# Minibinder mutations against a Streptomyces acyl carrier protein

Target, an acyl carrier protein from Streptomyces: MTDTTTALDAALVPDVIGKLVHCLAPAKRDITPTTRFISDLAYHSLAMAELGYIVEDLFELDALPYEQTMGLETVQDIVELIQKHLEAGEGTMPTAEQVQMALAPHGGDWPLAG

Starting minibinder: SGPISRDMKRVFREIARAYPDELVDRIKNRADELIDQLKEAGQAGDEVKFHKVLRKIVKAWQLFKARVAELQ

The two are predicted to dock like this:
Amino acid sequence: MTDTTTALDAALVPDVIGKLVHCLAPAKRDITPTTRFISDLAYHSLAMAELGYIVEDLFELDALPYEQTMGLETVQDIVELIQKHLEAGEGTMPTAEQVQMALAPHGGDWPLAG
Amino acid sequence: SGPISRDMKRVFREIARAYPDELVDRIKNRADELIDQLKEAGQAGDEVKFHKVLRKIVKAWQLFKARVAELQ
């Protein structure tokens, strides 16, 4: 994976989401699939809204229904939601450059070379 | 301009009282970005992009307004 202009492998959705969730979290913790947005990371509604629109933009998704957004409890929940959309042909995986640009304003980094 | 812009300013003022300045600034910048995208799509006649961006704006304000109501 040496080309930063090619879409990342869909297997990397958990890694991309993990970095985004960590960078945007009000309380910093190690991220696992069972990490909870509210109780573990101190996400409030506004932080969840910010995460949502960054994910929607990054993966080229249409606006997700409000009910789906409010039902997300753990990191794995959003990973599975994204995977379901991608499997249905909705949205696209980002490139390494796009992920790095999404993370940089929040102090995150995505390896461009590899 | 207009009623939507005034409603957005009101929501951001309420959020600014409750949240750190850095977070509020990022959200204001994102809102400005979405508004610019909406205007660009409208001017270009790109109906698909216009409605996609509009749905993002509407969803974001529903979430923000619900949060403001919880703070009251």
């Amino acid at each position: 994976m040496t080309d930063t202009t090619t879409a990342l492998d869909a297997a990397l959705v958990p890694d991309v989401i993990g970095k985004l969730v960590h960078c945007l979290a009000p309380a910093k913790r190690d991220i696992t699939p069972t990490t909870r947005f509210i109780s573990d990371l101190a996400y409030h509604s506004l932080a969840m809204a910010e995460l949502g629109y960054i994910v929607e933009d990054l993966f080229e998704l249409d606006a997700l229904p409000y009910e789906q957004t409010m039902g997300l409890e753990t990191v794995q929940d959003i990973v599975e939601l994204i995977q379901k959309h991608l499997e249905a042909g909705e949205g696209t995986m980002p490139t390494a450059e796009q992920v790095q640009m999404a993370l940089a304003p929040h102090g995150g980094d995505w390896p461009l070379a590899g | 301009s207009g009623p939507i812009s005034r409603d957005m300013k009101r929501v951001f003022r309420e959020i600014a009282r409750a949240y750190p300045d850095e977070l509020v600034d990022r959200i204001k910048n994102r809102a400005d970005e979405l508004i610019d995208q909406l205007k660009e799509a409208g001017q270009a006649g790109d109906e698909v992009k216009f409605h996609k961006v509009l749905r993002k704006i509407v969803k974001a304000w529903q979430l923000f307004k619900a949060r403001v109501a919880e703070l009251q």

All structures and binding outcomes here are computed predictions, and none was measured experimentally.

## Y19D, R55K and K59R

The first variant combined Y19D, in a binder loop, with R55K and K59R in helix 3. The starting design could not be placed reliably on the target, so the original residues had no assignable partners. The variant scored below it and was equally hard to place. With no dependable structure, the loss could not be traced to any one mutation, and the start remained the working design.

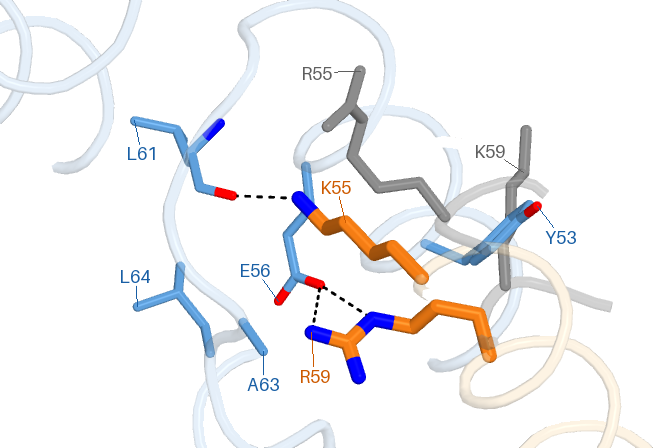
Overlay of K59R and R55K near target Y53, E56, L61, A63 and L64, with old side chains in gray, new ones in orange and target residues in blue. Dashes in these pictures mark polar contacts in a single prediction; some don't hold up in repeat predictions, and the text doesn't count them.

## E33R

E33R reversed a charge in binder helix 2, at a residue whose surroundings on the target were still undefined. Predicted binding improved, and the variant became the working design. R33 formed no lasting contact with the target, so direct interactions did not explain the gain. A more positive binder may have been better suited to this acidic protein.

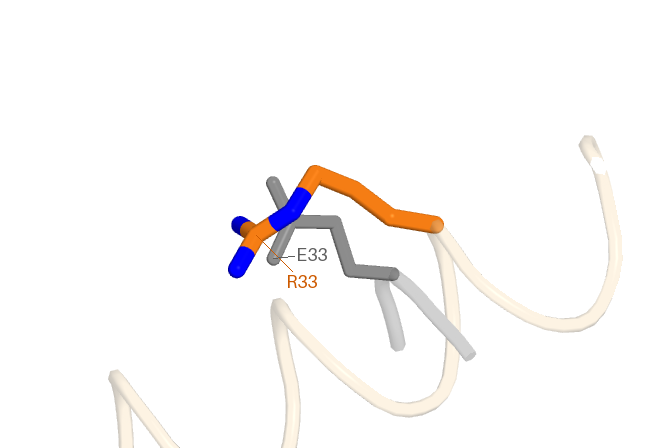
E33R, with no target residue near enough to be shown.

## I27L

Binder I27, in helix 2, rested against target L46. Changing it to leucine gave a variant that ranked better, and I27L was carried forward. L27 lay against target Y53, while binder L63 moved from target Y66 to L46 and A49. Binder Y19 lost target L46, and binder K56 lost target A63. Leucine branches farther from the backbone than isoleucine, which probably let the helices settle differently on this hydrophobic patch.

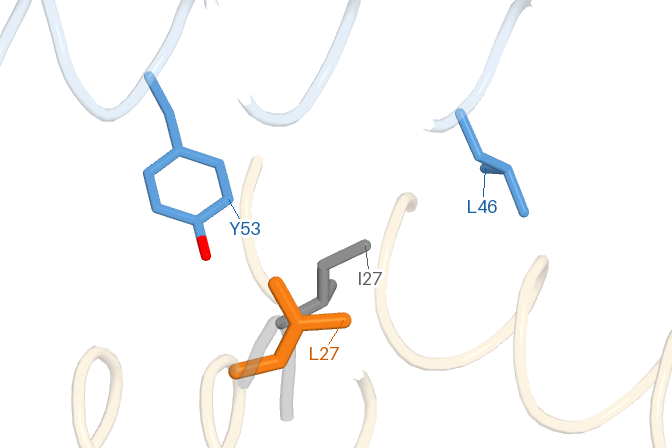
I27L beside target L46 and Y53.

## R30F, K56N and A66K

This variant made R30F in helix 2, and K56N and A66K in helix 3. Binder R30 had lain along target Y53 and formed salt bridges with E56 and D57. Binder K56 had paired with target D57, touched E56 and D62, and hydrogen bonded to the backbone of E56 and L61. Binder A66 had only grazed target L46.

Predicted binding was reduced, and the mutations were dropped. The variant had no reliable placement on the target. Removing two positive charges from an acidic patch was a plausible cause, although A66K could also have contributed.

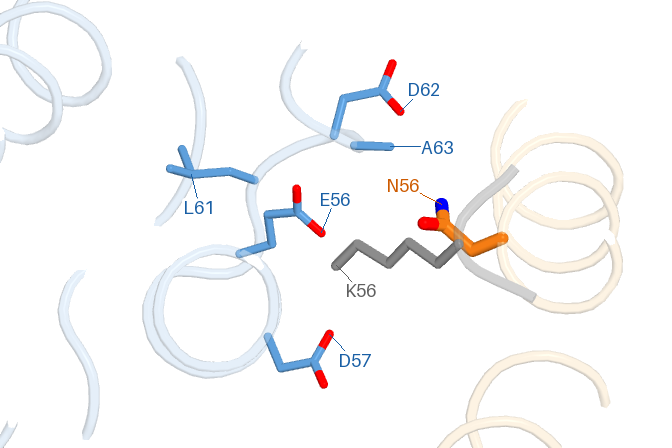
Overlay of K56N near target E56, D57, L61, D62 and A63.

## R26V

R26V replaced a helix 2 arginine that formed a salt bridge with target E50 and leaned on H106. The variant scored below the working design. V26 merely brushed target E50, and binder L23 lost that residue too, although binder L63 regained target Y66. Valine probably lacked both the charge and the reach to hold this edge of the interface.

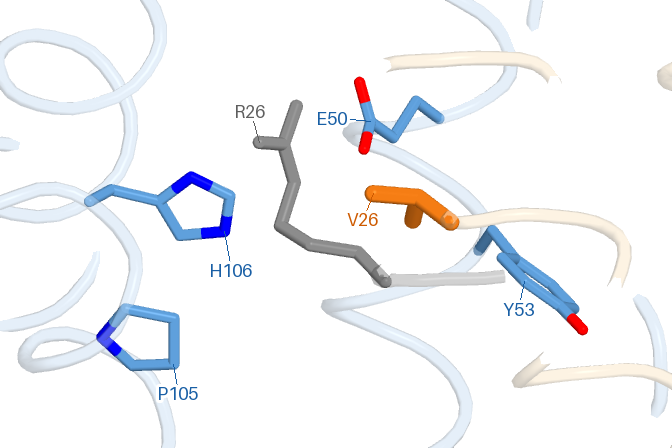
R26V with target E50, Y53, P105 and H106.

## K52R

Binder K52, in helix 3, sat against target D62 and was changed to arginine. Predicted binding was essentially unchanged, so lysine stayed. R52 made only slight contact with target D62, suggesting that the larger charged group had little to add here.

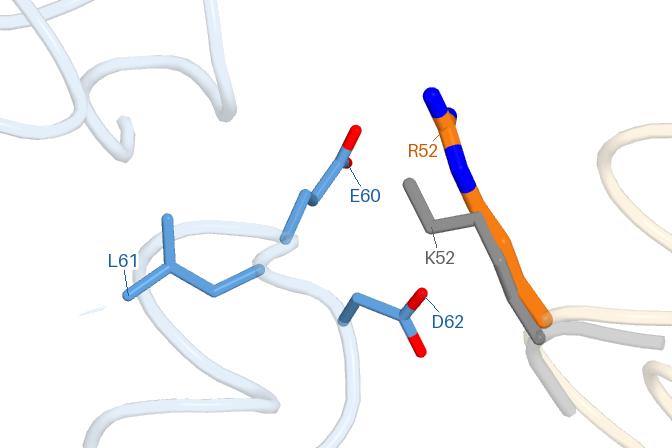
K52R near target E60, L61 and D62.

## L63V

L63V shortened a helix 3 side chain that contacted target L46, A49 and Y53. The variant scored above the working design and replaced it. V63 rested on target Y66 instead. Binder Y19 gained target H44 and L46, and binder L27 gained target L46, while binder K56 let go of target D62. The smaller residue seemed to leave room for the binder's loop and helix 2 to close around target L46.

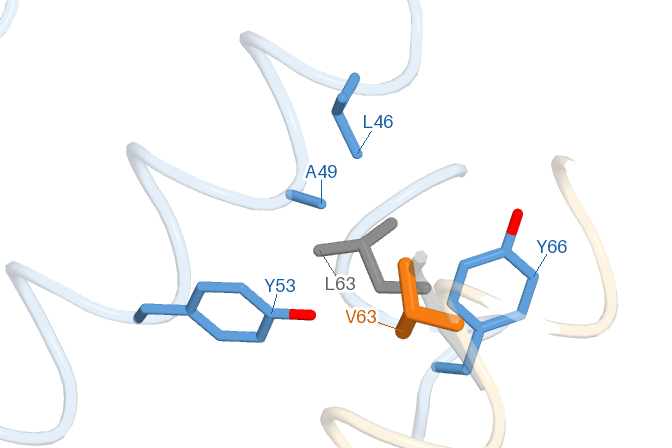
Overlay of L63V among target L46, A49, Y53 and Y66.

## I15V, R26H and L27I

Here I15V in helix 1 joined R26H and L27I in helix 2. Binder I15 had been in marginal contact with target L46, binder R26 had engaged target E50 and H106, and binder L27 had nestled among target L46, E50 and Y53.

The variant ranked far worse and was discarded. It could no longer be positioned with confidence. Histidine is short and mostly neutral, so it probably could not sustain the salt bridge, and isoleucine had already scored below leucine at position 27. The share of each mutation remained unknown.

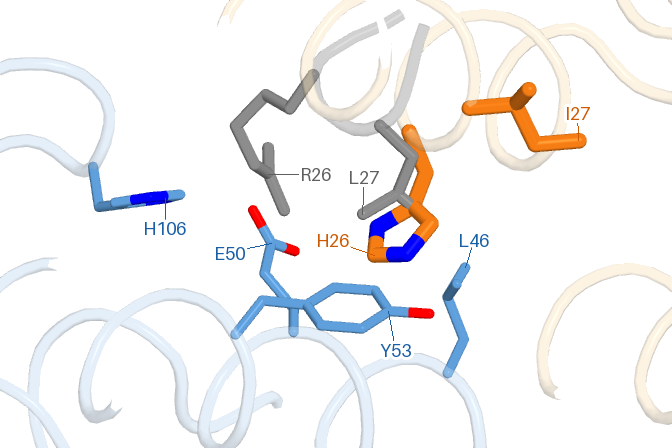
R26H and L27I with target L46, E50, Y53 and H106.

## Q43E

Q43E added a negative charge at a helix 2 position that had no consistent target partner. The variant ranked level with the working design and was not kept. E43 also stayed clear of the target, which likely explained the tolerance. Binder K59 gained a hydrogen bond to target T69 and binder A66 met target Y66, without evident benefit.

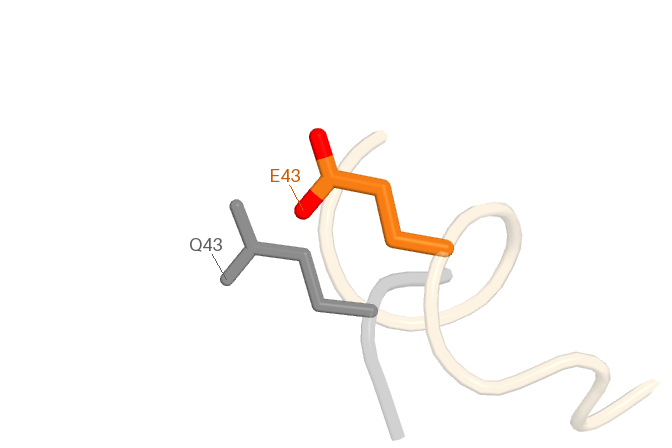
Q43E, with no target residue in drawing range.

## L23F

Binder L23, in helix 2, lay against target L46 and E50. With phenylalanine in its place, predicted binding was reduced, so leucine was retained. F23 kept those partners and added target H44, and binder K59 bonded to target T69. However, binder L27 lost target L46, E50 and Y53. The ring appeared to prop the next helical turn away from the surface, costing more than it added.

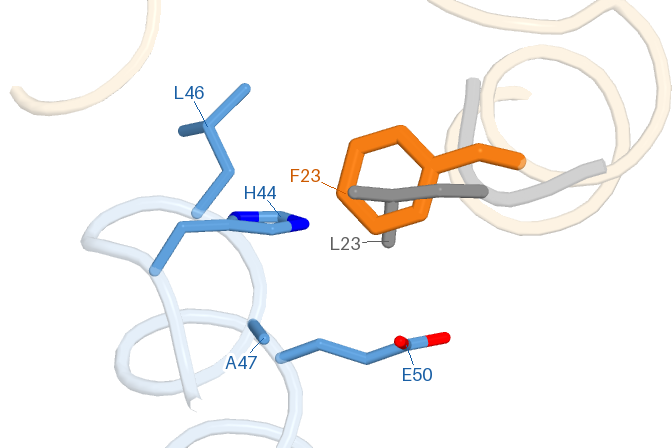
L23F beside target H44, L46, A47 and E50.

## V63W

V63W put tryptophan at the helix 3 position where valine met target Y66. The variant scored far below the working design. W63 reached target L46 and A49 as well as Y66, but wider contact evidently did not mean a better fit. Valine had also outranked leucine here, so the likeliest reading was that bulk at this position hindered the seating of the helices.

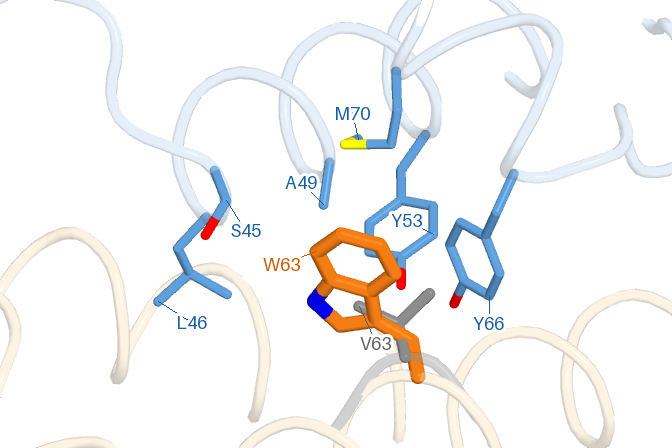
V63W among target S45, L46, A49, Y53, Y66 and M70.

## K52R with V63 in place

K52R was tried on the current working design, where binder K52 touched target L61 and D62 and hydrogen bonded to the backbone of E60. Predicted binding was about the same, and lysine stayed. R52 contacted only target D62, which suggested that the backbone bond contributed little.

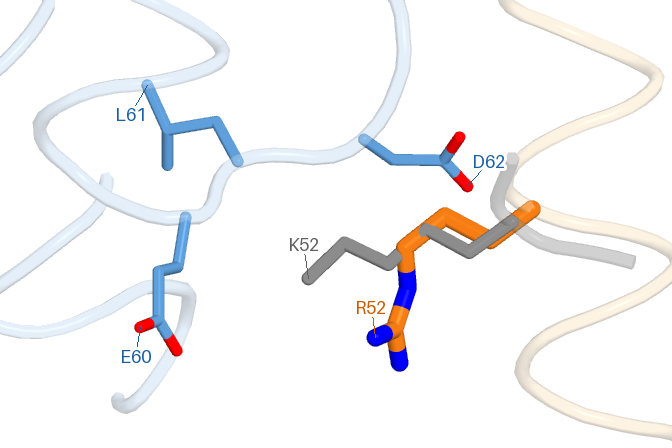
K52R alongside target E60, L61 and D62.

## A60S

A60S added a hydroxyl to a helix 3 residue that just skimmed target Y53. The ranking hardly moved, and the working design stood. S60 kept the same faint contact, and the bond from binder K59 to target T69 reappeared. Serine was probably small enough to fit without finding a useful partner.

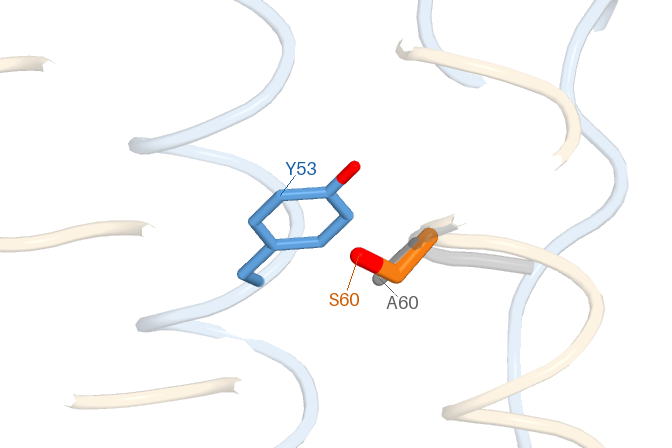
A60S next to target Y53.

## L27I, V63L and R67L

This variant combined L27I in helix 2 with V63L and R67L in helix 3. Binder L27 had contacted target L46, E50 and Y53, binder V63 had met target Y66, and binder R67 had hydrogen bonded to target S45 and Y66.

It ranked worse and was set aside. I27 lost target L46, L63 added target A49, and L67 lay against target S45 and L46 without the hydrogen bonds. Elsewhere, binder F64 reached target Y53 and binder K59 bonded to target T69. Because two of the mutations undid earlier gains, the cost of R67L itself could not be judged.

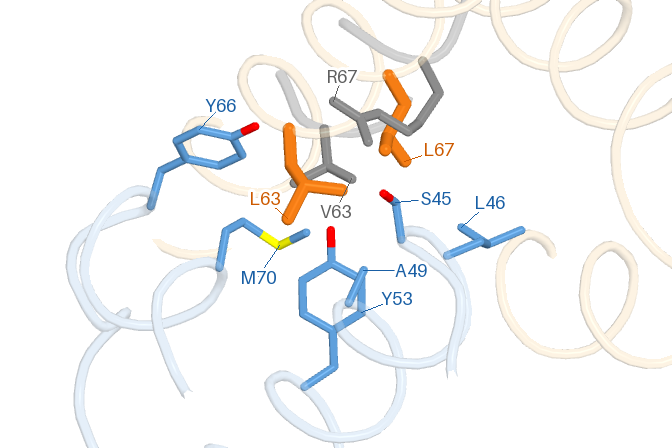
V63L and R67L with target S45, L46, A49, Y53, Y66 and M70.

## L27F

L27F placed an aromatic ring where the helix 2 leucine fitted among target L46, E50 and Y53. Predicted binding was greatly reduced, and leucine was kept. F27 had no persistent target contact, binder Y19 lost target H44 and L46, and binder L23 lost target E50. Binder E22, R55 and K59 instead touched target L46, D62 and E56, respectively. The ring was probably too large for the site and shifted the whole binder.

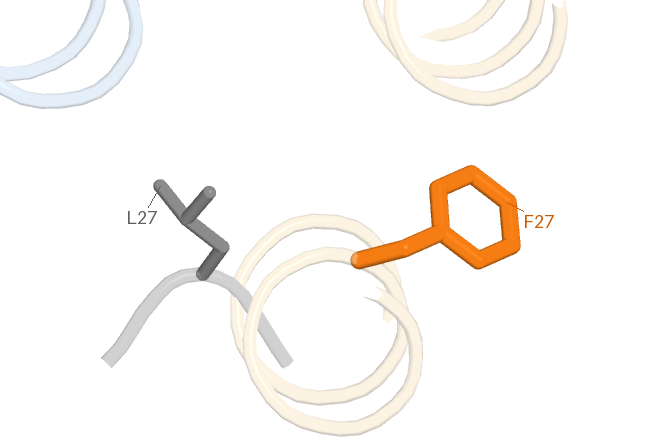
Overlay of L27F, with no target residue close enough to appear.

## D21V, K52R and F64G

D21V in helix 2 came with K52R and F64G in helix 3. Binder D21 had no steady partner, binder K52 had met target L61, D62 and the backbone of E60, and binder F64 had lightly touched target L46.

The variant scored far above the working design and took its place. Neither V21 nor G64 held a target contact, and R52 only grazed target D62, so their contacts did not explain the gain. K52R alone had been neutral, which pointed toward the other mutations or the combination. Losing a negative charge may have suited the acidic target, and losing the ring may have relieved crowding, but neither was tested separately.

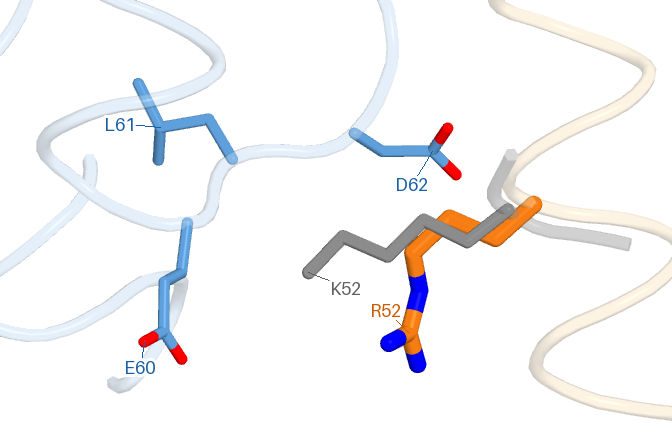
K52R close to target E60, L61 and D62.

## V11I

V11I slightly enlarged a helix 1 residue with no regular target contact. Predicted binding was effectively unchanged, and valine stayed. I11 likewise remained off the interface, where the extra carbon presumably mattered little.

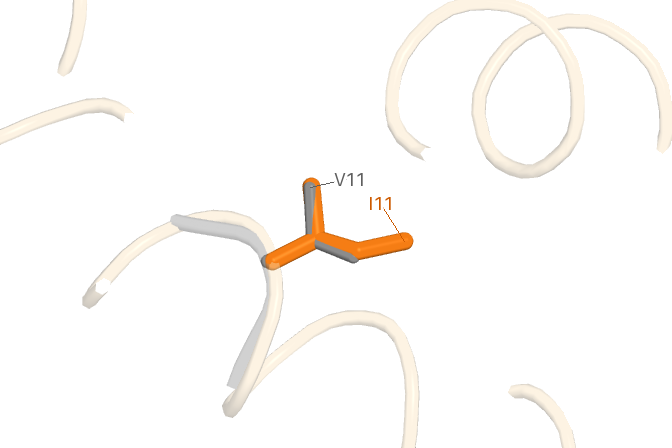
V11I, with no target residue near enough to draw.

## The resulting design and the target's preferences

The best design carried D21V, I27L, E33R, K52R, L63V and F64G. It ranked far better than the start and had a confidently predicted interface.

Final sequence: SGPISRDMKRVFREIARAYPVELVDRLKNRADRLIDQLKEAGQAGDEVKFHRVLRKIVKAWQVGKARVAELQ

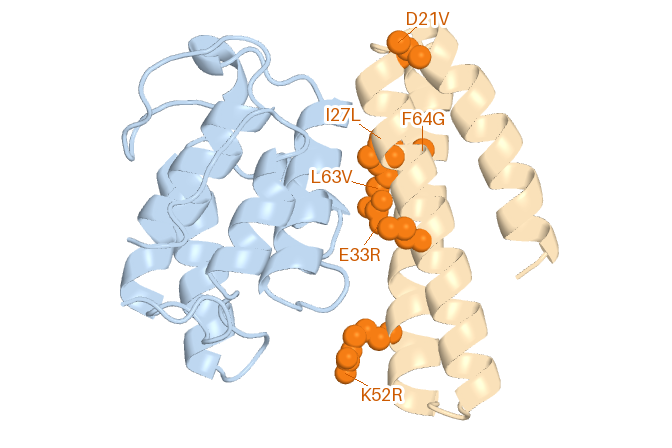
The whole final complex, with the target in pale blue, the binder in pale orange and side chains that differ from the start as orange spheres.

The predictions favored a closely fitted hydrophobic center made of moderately sized side chains. Binder L23 and L27 covered target L46 and E50, with L27 extending to target Y53 and binder Y19 resting on target H44 and L46. Leucine was preferred at binder positions 23 and 27, and the smaller valine at 63, against target Y66.

Around that center, the modelled interface relied on long, positive side chains. Binder R26 paired with target E50, binder R30 with target E56 and D57, binder R55 with target D62, binder K56 with target D57, and binder K59 with target E56. The two lysines also hydrogen bonded to the target's backbone at L61 and L64, and binder R67 bonded to target S45 and Y66. Of these positions, only R26 was mutated alone, so the case for the others was less direct.

The predictions disfavored aromatic rings at binder positions 23, 27 and 63, isoleucine at 27, and loss of the arginine at 26. The substitutions tried alone at 11, 43, 52 and 60 made little difference. Extra contacts at a mutated residue were a poor guide, and the predictions tended to favor side chains that let their neighbors stay seated around target L46.